The binder covers a largely helical patch on a bacterial cytoplasmic protein, where charged and polar side chains mix with aromatic ones and loops lie alongside. The binder is a nanobody of 117 residues, numbered sequentially along its chain, as is the target.

Target sequence: MTRPDPNALAQKLARSPFRARFQLGARENAMIDRHGQERIAGHAGDFIRNRLAPAEPYRDGRQTPMRGHPVFIAQHATATCCRGCLASWHGIPAGRALDIEQQRYIRDVLMNWILQQHTPQPAADITADPQRPLF

Starting nanobody: QVQLQESGGGLVQPGGSLRLSCAASGSISDDDNVGWYRQAPGKQREPVAISYFSEYIEYAEPVKGRFTISRDNAQNKVYLQMNSLKPEDTAVYYCWLYVRSLGENSWGQGTQVTVSS

Backbone model:
Amino acid sequence: MTRPDPNALAQKLARSPFRARFQLGARENAMIDRHGQERIAGHAGDFIRNRLAPAEPYRDGRQTPMRGHPVFIAQHATATCCRGCLASWHGIPAGRALDIEQQRYIRDVLMNWILQQHTPQPAADITADPQRPLF
Amino acid sequence: QVQLQESGGGLVQPGGSLRLSCAASGSISDDDNVGWYRQAPGKQREPVAISYFSEYIEYAEPVKGRFTISRDNAQNKVYLQMNSLKPEDTAVYYCWLYVRSLGENSWGQGTQVTVSS
Repeated sequence: MTRPDPNALAQKLARSPFRARFQLGARENAMIDRHGQERIAGHAGDFIRNRLAPAEPYRDGRQTPMRGHPVFIAQHATATCCRGCLASWHGIPAGRALDIEQQRYIRDVLMNWILQQHTPQPAADITADPQRPLF
Repeated sequence: QVQLQESGGGLVQPGGSLRLSCAASGSISDDDNVGWYRQAPGKQREPVAISYFSEYIEYAEPVKGRFTISRDNAQNKVYLQMNSLKPEDTAVYYCWLYVRSLGENSWGQGTQVTVSS
């Protein structure tokens, strides 16, 4: 199975009710603001290399969190969250470790989604004391 | 290449505690990833606790609340505090380090933890 055309993949993802509903929340957007795009891309590379790239990843299909880092949200939104998703949506076969080109492709898919979805957080609209209730 | 040496393993009764230590031959920075993996006889090596870039820490579900990973970058050490140990925690525990500046993984040789009455 070969990798899909980027436009066809985007249309397929937009038609999936599960994939289309993922959005970055305030916590994830603030993490991008704090670290910057380059560091978030490095984090994506780390997660891909350690969690996804092995030929038989630990707890594949159950390992990618639903929150806590913008990369995890992006993985669910782009169907890069497990080896089954990589095979079905991206044409990357399961059963073999991901090579460097495949890891770079997945990182680029993730970062493109993150940069498109990122909403910089205005500091003036959020309490300066994180311990205070917002409502 | 950074070399890793684990210590602190041993035999402990159920409910007991152990603290594993991992000494690195080179510098550990906040941008590096560190972790502990374990392998029981006849099973695949599995992650136990991983600290990504000093900010994101994740634990395997069976050890959440019982194990704590920490690091001391000034002394080039990584720790795993293991509390409320169970027989199913019996395994060889491996220290792992990814040095971002070098793009290199390093593994320790492992230390045996045995939880038995």

All structures and binding effects here are computed, and none has been checked by experiment. Each mutant is made from the best design so far, called the template, and compared with it. Mutations are always in the binder.

## Mutant 1

What does N33K do in CDR1?

Prediction: It ranks far worse. Binder N33 hydrogen-bonds to target D46. Lysine might seem a natural partner for that acid, but the mutant cannot be placed reliably, suggesting that the longer, charged side chain fits poorly.

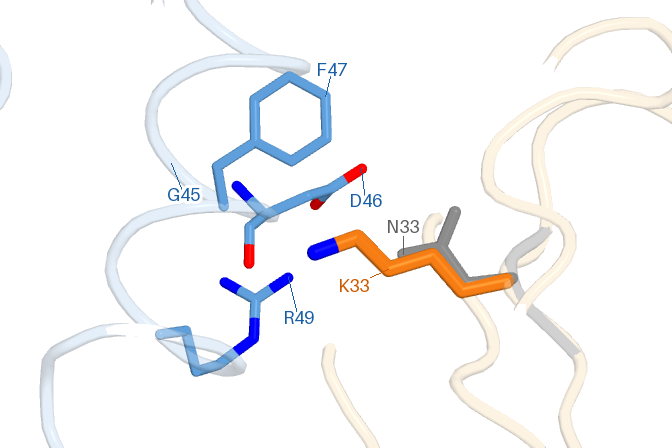
N33K laid onto the template's pose near target D46, F47 and R49, with the old side chain gray, the new one orange and target residues blue. Only one of the repeated predictions is pictured each time, with dashes for its possible hydrogen bonds; the text follows the consensus of the predictions, so the two can differ.

## Mutant 2

How do Y52W and E58D fare together in CDR2?

Prediction: Computed binding goes down. Tryptophan keeps the tyrosine's packing against target D46, F47 and N50, but loses its contact with R51 and hydrogen bond to N50. Binder Y37 also loses its bond to N50. Binder D58 preserves the salt bridge to target R51, so suspicion falls on the tryptophan, though neither mutation is isolated.

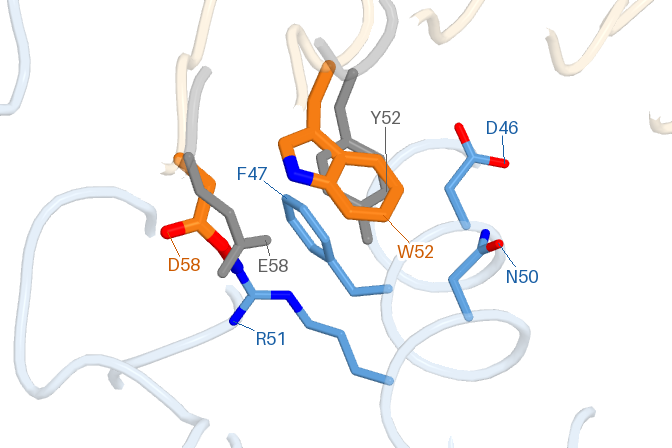
Y52W and E58D with target D46, F47, N50 and R51.

## Mutant 3

What follows from Y56N in CDR2?

Prediction: It is expected to reduce affinity. Binder Y56 lies against target F47 and F72, whereas asparagine reaches only F47. A small polar group probably covers this aromatic surface less well.

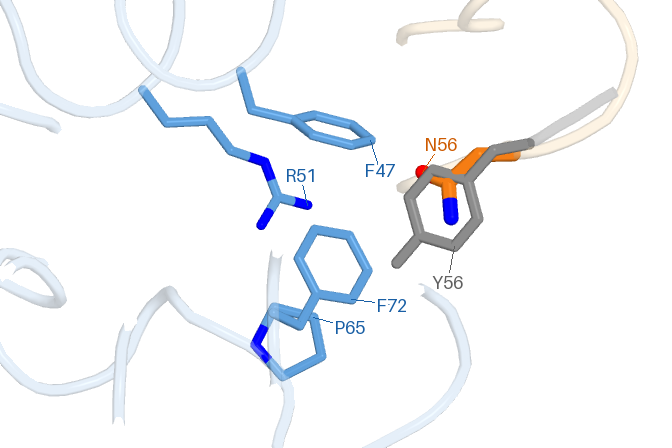
Y56N with target F47, R51, P65 and F72.

## Mutant 4

And if Y56W is paired with E58D?

Prediction: The pair ranks better and becomes the template. Tryptophan retains target F47 and F72 and extends to loop residues P65 and G68, while binder D58 keeps the bridge to target R51. The broader ring is a plausible cause, but the mutations share the credit.

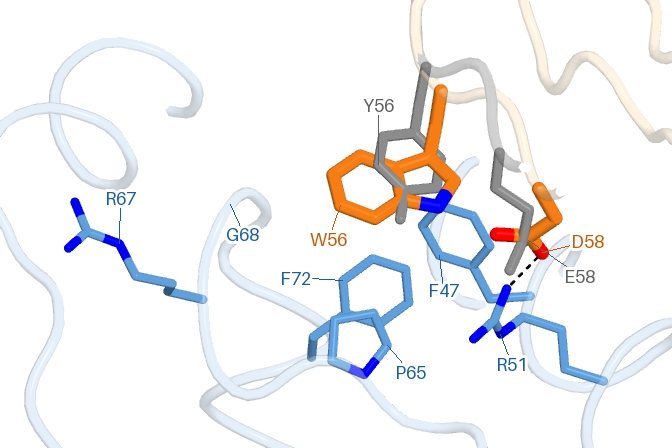
Y56W and E58D with target F47, R51, P65, G68 and F72.

## Mutant 5

What happens with D58T in CDR2 and Y98H in CDR3?

Prediction: Computed binding falls sharply, and no dependable pose emerges. Threonine lacks the charge that pairs with target R51, and histidine replaces a tyrosine that rests against and hydrogen-bonds to target R49. Either change could be responsible.

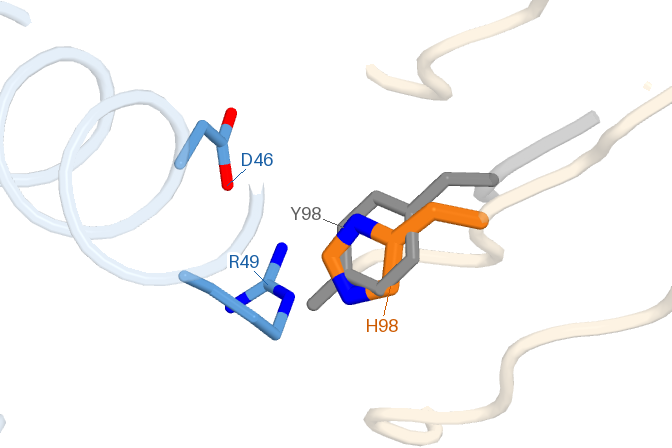
Y98H with target D46 and R49.

## Mutant 6

Does the hydroxyl added by F53Y matter in CDR2?

Prediction: Computed binding goes up, and F53Y is carried forward. The ring's contacts shift from target H43, D46 and F47 to R39, G42 and H43. Binder E46, in the framework, gains packing and a hydrogen bond with target Y58, although binder Y52 and W56 shed some contacts. The new hydroxyl shows no hydrogen bond to the target, so the benefit may come from reseating the interface.

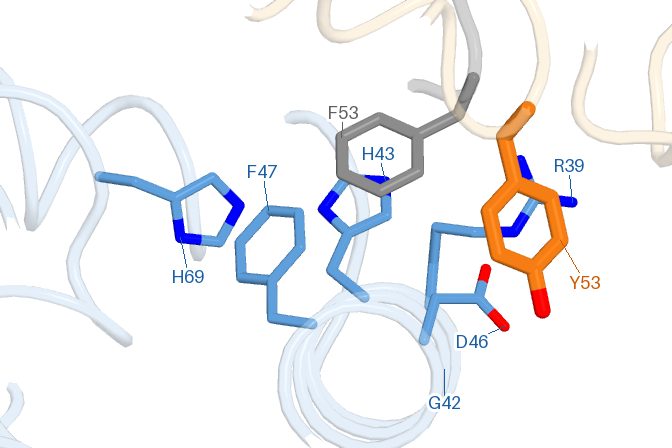
F53Y with target R39, G42, H43, D46 and F47.

## Mutant 7

How does the design respond to Y53E with Y98R?

Prediction: It ranks far worse, and its placement becomes uncertain. Glutamate removes the ring lying along target R39, G42 and H43, while arginine brings a positive charge toward target R49. Lost packing and repulsion are both plausible causes.

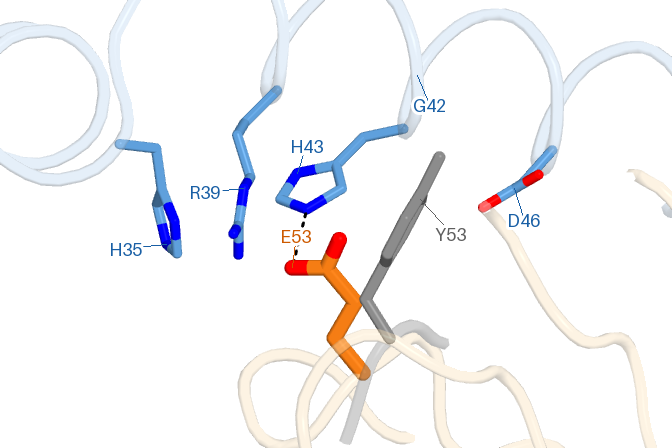
Y53E with target H35, R39, G42, H43 and D46.

## Mutant 8

What comes of combining N33D and Y52F?

Prediction: A large drop in affinity is expected, with no reliable pose. Aspartate puts an acid where binder N33 bonded to the acidic target D46. Phenylalanine lacks the hydroxyl with which binder Y52 can bond to target N50. Their separate costs are unknown.

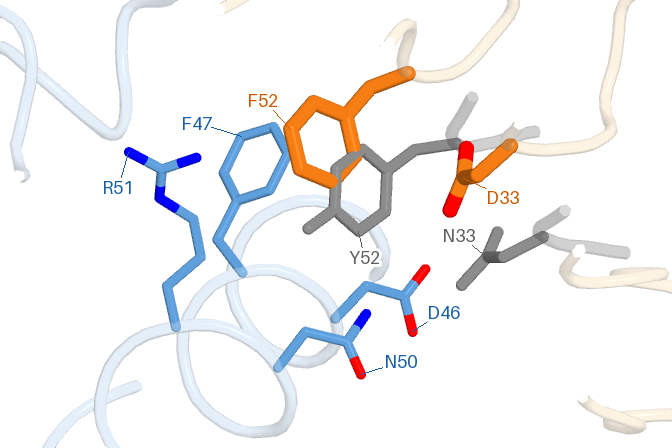
Y52F and N33D with target D46, F47, N50 and R51.

## Mutant 9

What about Y52E alone?

Prediction: Computed binding goes down steeply, and the complex cannot be modeled with confidence. Binder Y52 covers target D46 and F47 and bonds to N50. Glutamate gives up the ring and may also repel target D46.

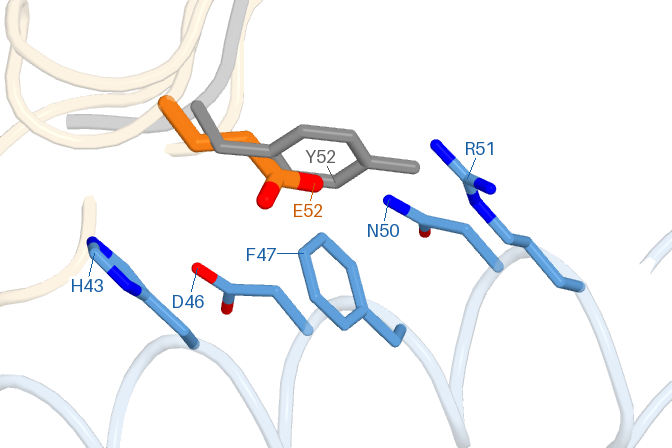
Y52E with target D46, F47, N50 and R51.

## Mutant 10

Where do Y53W and Y98Q leave the design?

Prediction: It ranks far worse, despite new hydrogen bonds. Tryptophan keeps the tyrosine's packing and bonds to target D46. Glutamine stays against target R49 and bonds to both it and N50. However, binder D31 loses its salt bridge to target R39, and binder Y37 and Y52 lose their bonds to target N50. These losses may outweigh the local gains.

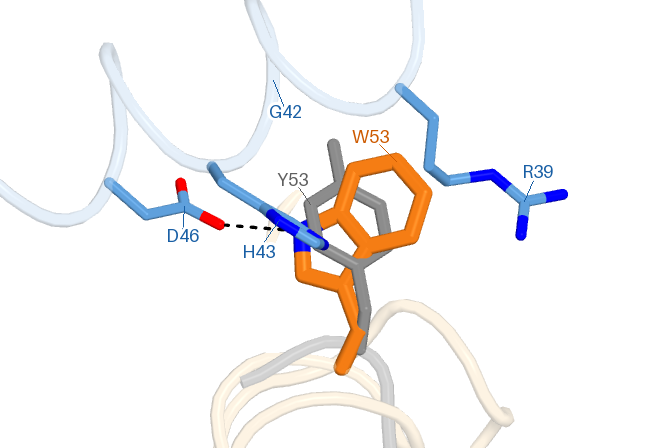
Y53W with target R39, G42, H43 and D46.

## Mutant 11

What does reversing a charge with D58R do?

Prediction: It is expected to reduce affinity greatly. The salt bridge to target R51 gives way to neighboring positive charges, and binder Y37 and Y52 lose their bonds to target N50. Repulsion probably disturbs the surrounding interface.

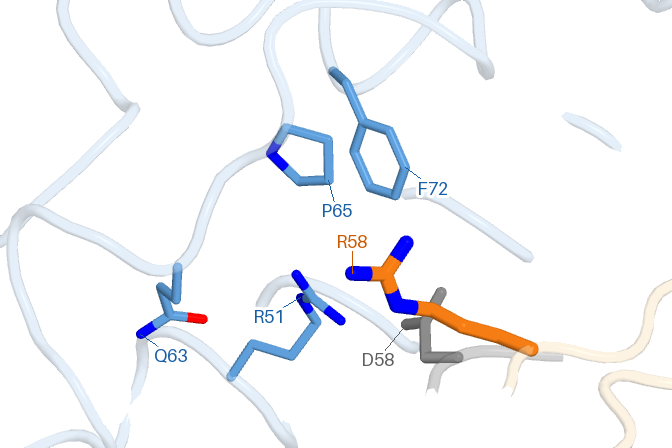
D58R with target R51, Q63, P65 and F72.

## Mutant 12

How does W56K compare with the template?

Prediction: It ranks far worse and finds no convincing pose. In this template, binder W56 touches target M31, F47, G68, H69 and F72. A slim, charged lysine is probably a poor substitute on that largely nonpolar surface.

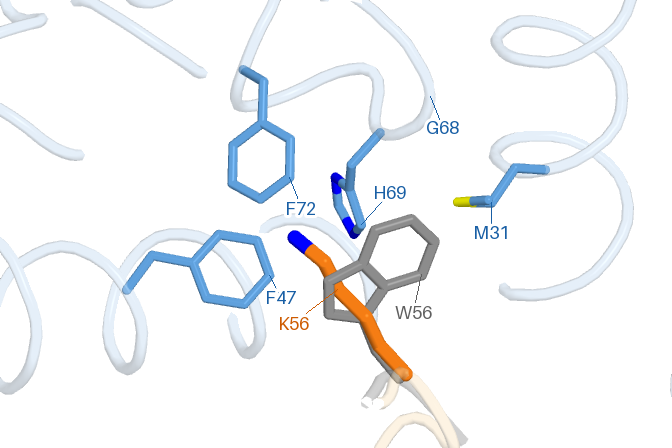
W56K laid onto the template's pose near target M31, F47, G68, H69 and F72.

## Mutant 13

What is the effect of shortening a CDR2 acid with E55D?

Prediction: It is expected to enhance affinity, and the mutant becomes the template. Aspartate keeps the salt bridge to target R39, the hydrogen bond to H43 and the packing against H35, but drops the bond to H35 and some other packing. Binder W56 gains contact with target H43. The shorter, less flexible acid may fit more neatly, though the contacts alone do not explain the gain.

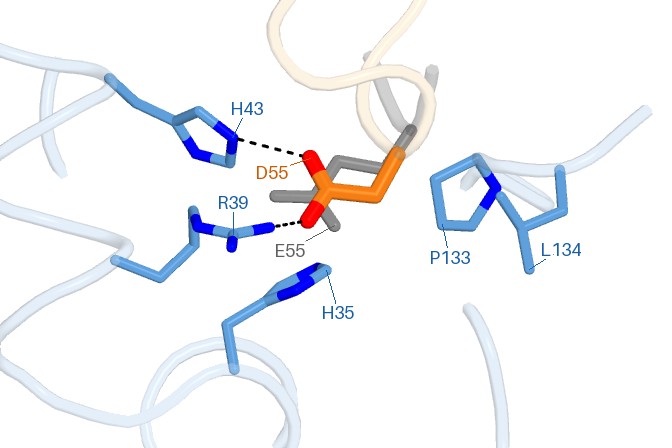
E55D with target H35, R39 and H43.

## Mutant 14

Do Y53F and I57F in CDR2 change the picture?

Prediction: The pair ranks about the same, so the template stays. Phenylalanine at binder position 53 meets target R39, G42 and H43 just as tyrosine does, and neither residue at 57 makes a lasting target contact. The hydroxyl may be dispensable in this background, unless I57F masks its loss.

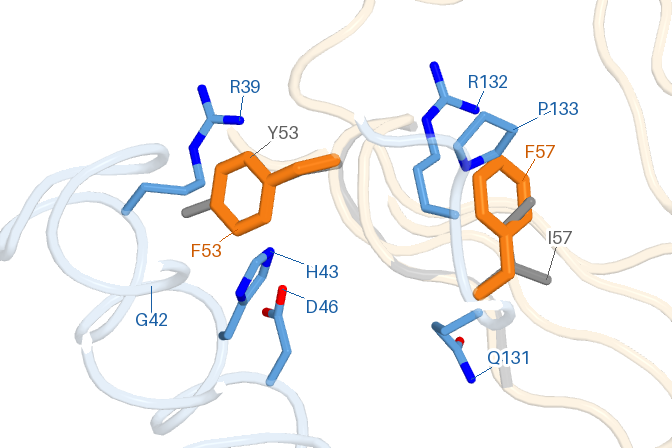
Y53F and I57F with target R39, G42, H43, Q131 and R132.

## Mutant 15

What does S54R bring to CDR2?

Prediction: Computed binding is essentially unchanged, and the mutation is not kept. Neither serine nor arginine engages the target consistently, which may be why the swap matters little.

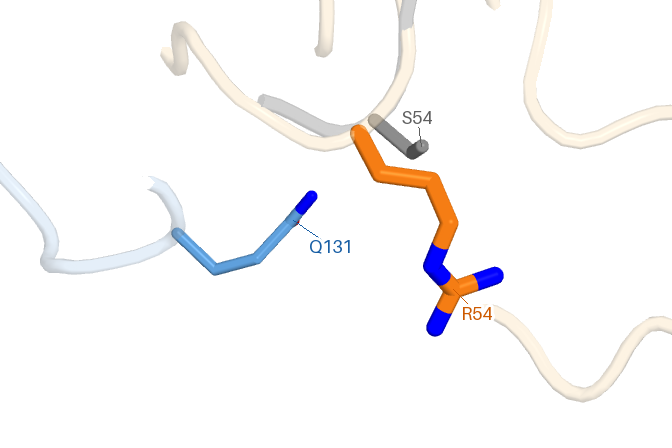
S54R with target Q131.

## Mutant 16

How does W56N fare?

Prediction: Computed binding goes far down, leaving the pose unresolved. Asparagine is probably too small and polar to replace a ring spanning target M31, H43, F47, H69 and F72, echoing Y56N.

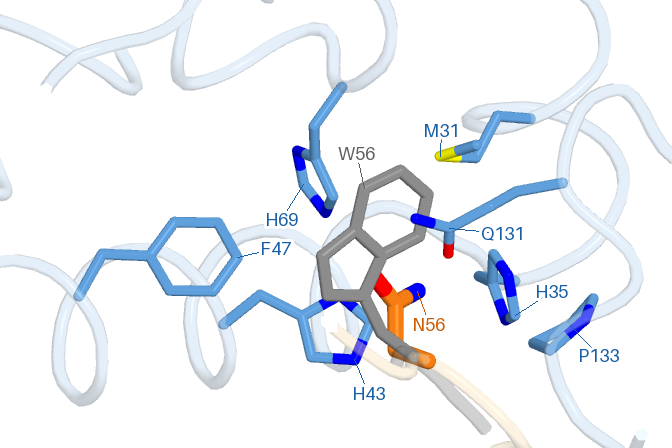
W56N laid onto the template's pose near target M31, H43, F47 and H69.

## Mutant 17

What happens with S54L?

Prediction: It ranks worse, and serine stays. Like serine, leucine has no persistent contact with the target, so the contacts leave this decline unexplained.

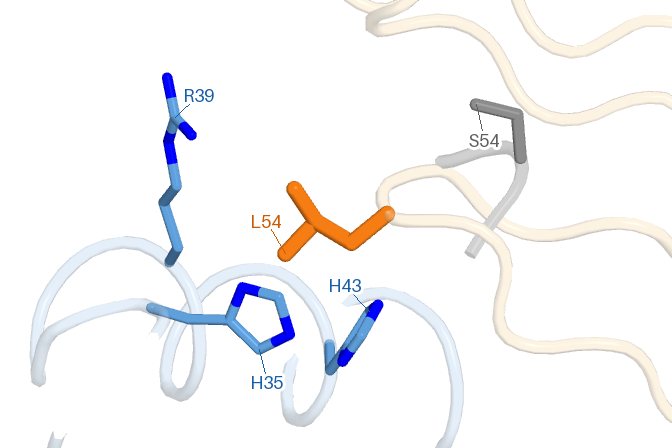
S54L near target H35, R39 and H43, with the old binder laid onto the new pose.

## The resulting design

The best design is mutant 13, carrying F53Y, E55D, Y56W and E58D, all in CDR2. It ranks far better than the start, and its predicted interface is confident.

Final nanobody: QVQLQESGGGLVQPGGSLRLSCAASGSISDDDNVGWYRQAPGKQREPVAISYYSDWIDYAEPVKGRFTISRDNAQNKVYLQMNSLKPEDTAVYYCWLYVRSLGENSWGQGTQVTVSS

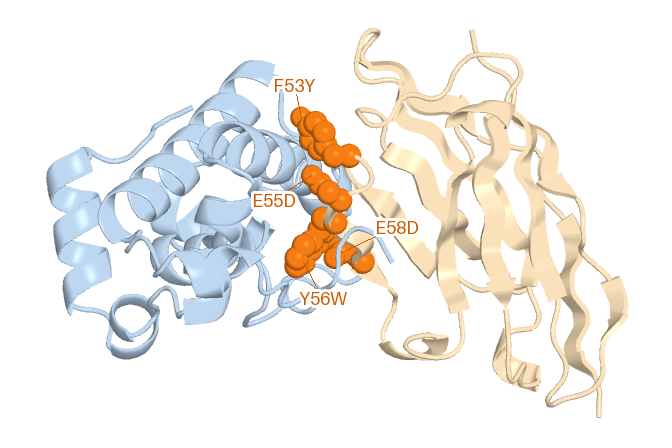
The whole final complex, with the target pale blue, the binder pale orange and side chains that differ from the start as orange spheres.

The predictions favor aromatic rings flanked by acids in CDR2. Binder position 56 suits a broad ring, with tryptophan covering target F47, F72 and their neighbors. Position 52 favors tyrosine, resting on target D46 and F47 and bonding to N50. Position 53 takes tyrosine, or perhaps phenylalanine, along target R39, G42 and H43. Aspartates at binder 55 and 58 pair with target R39 and R51.

Beyond CDR2, the predictions favor keeping binder N33 against target D46 and binder Y98 against target R49, although Y98 is never changed alone. Binder D31 and R100 form salt bridges to target R39 and D46, and the framework meets target N50 and Y58, but these binder residues are never varied.

The predictions disfavor lysine at binder 33, glutamate at 52, leucine at 54, lysine or asparagine at 56, and a positive charge at 58. They also caution against new contacts that come at the expense of the hydrogen bonds to target N50.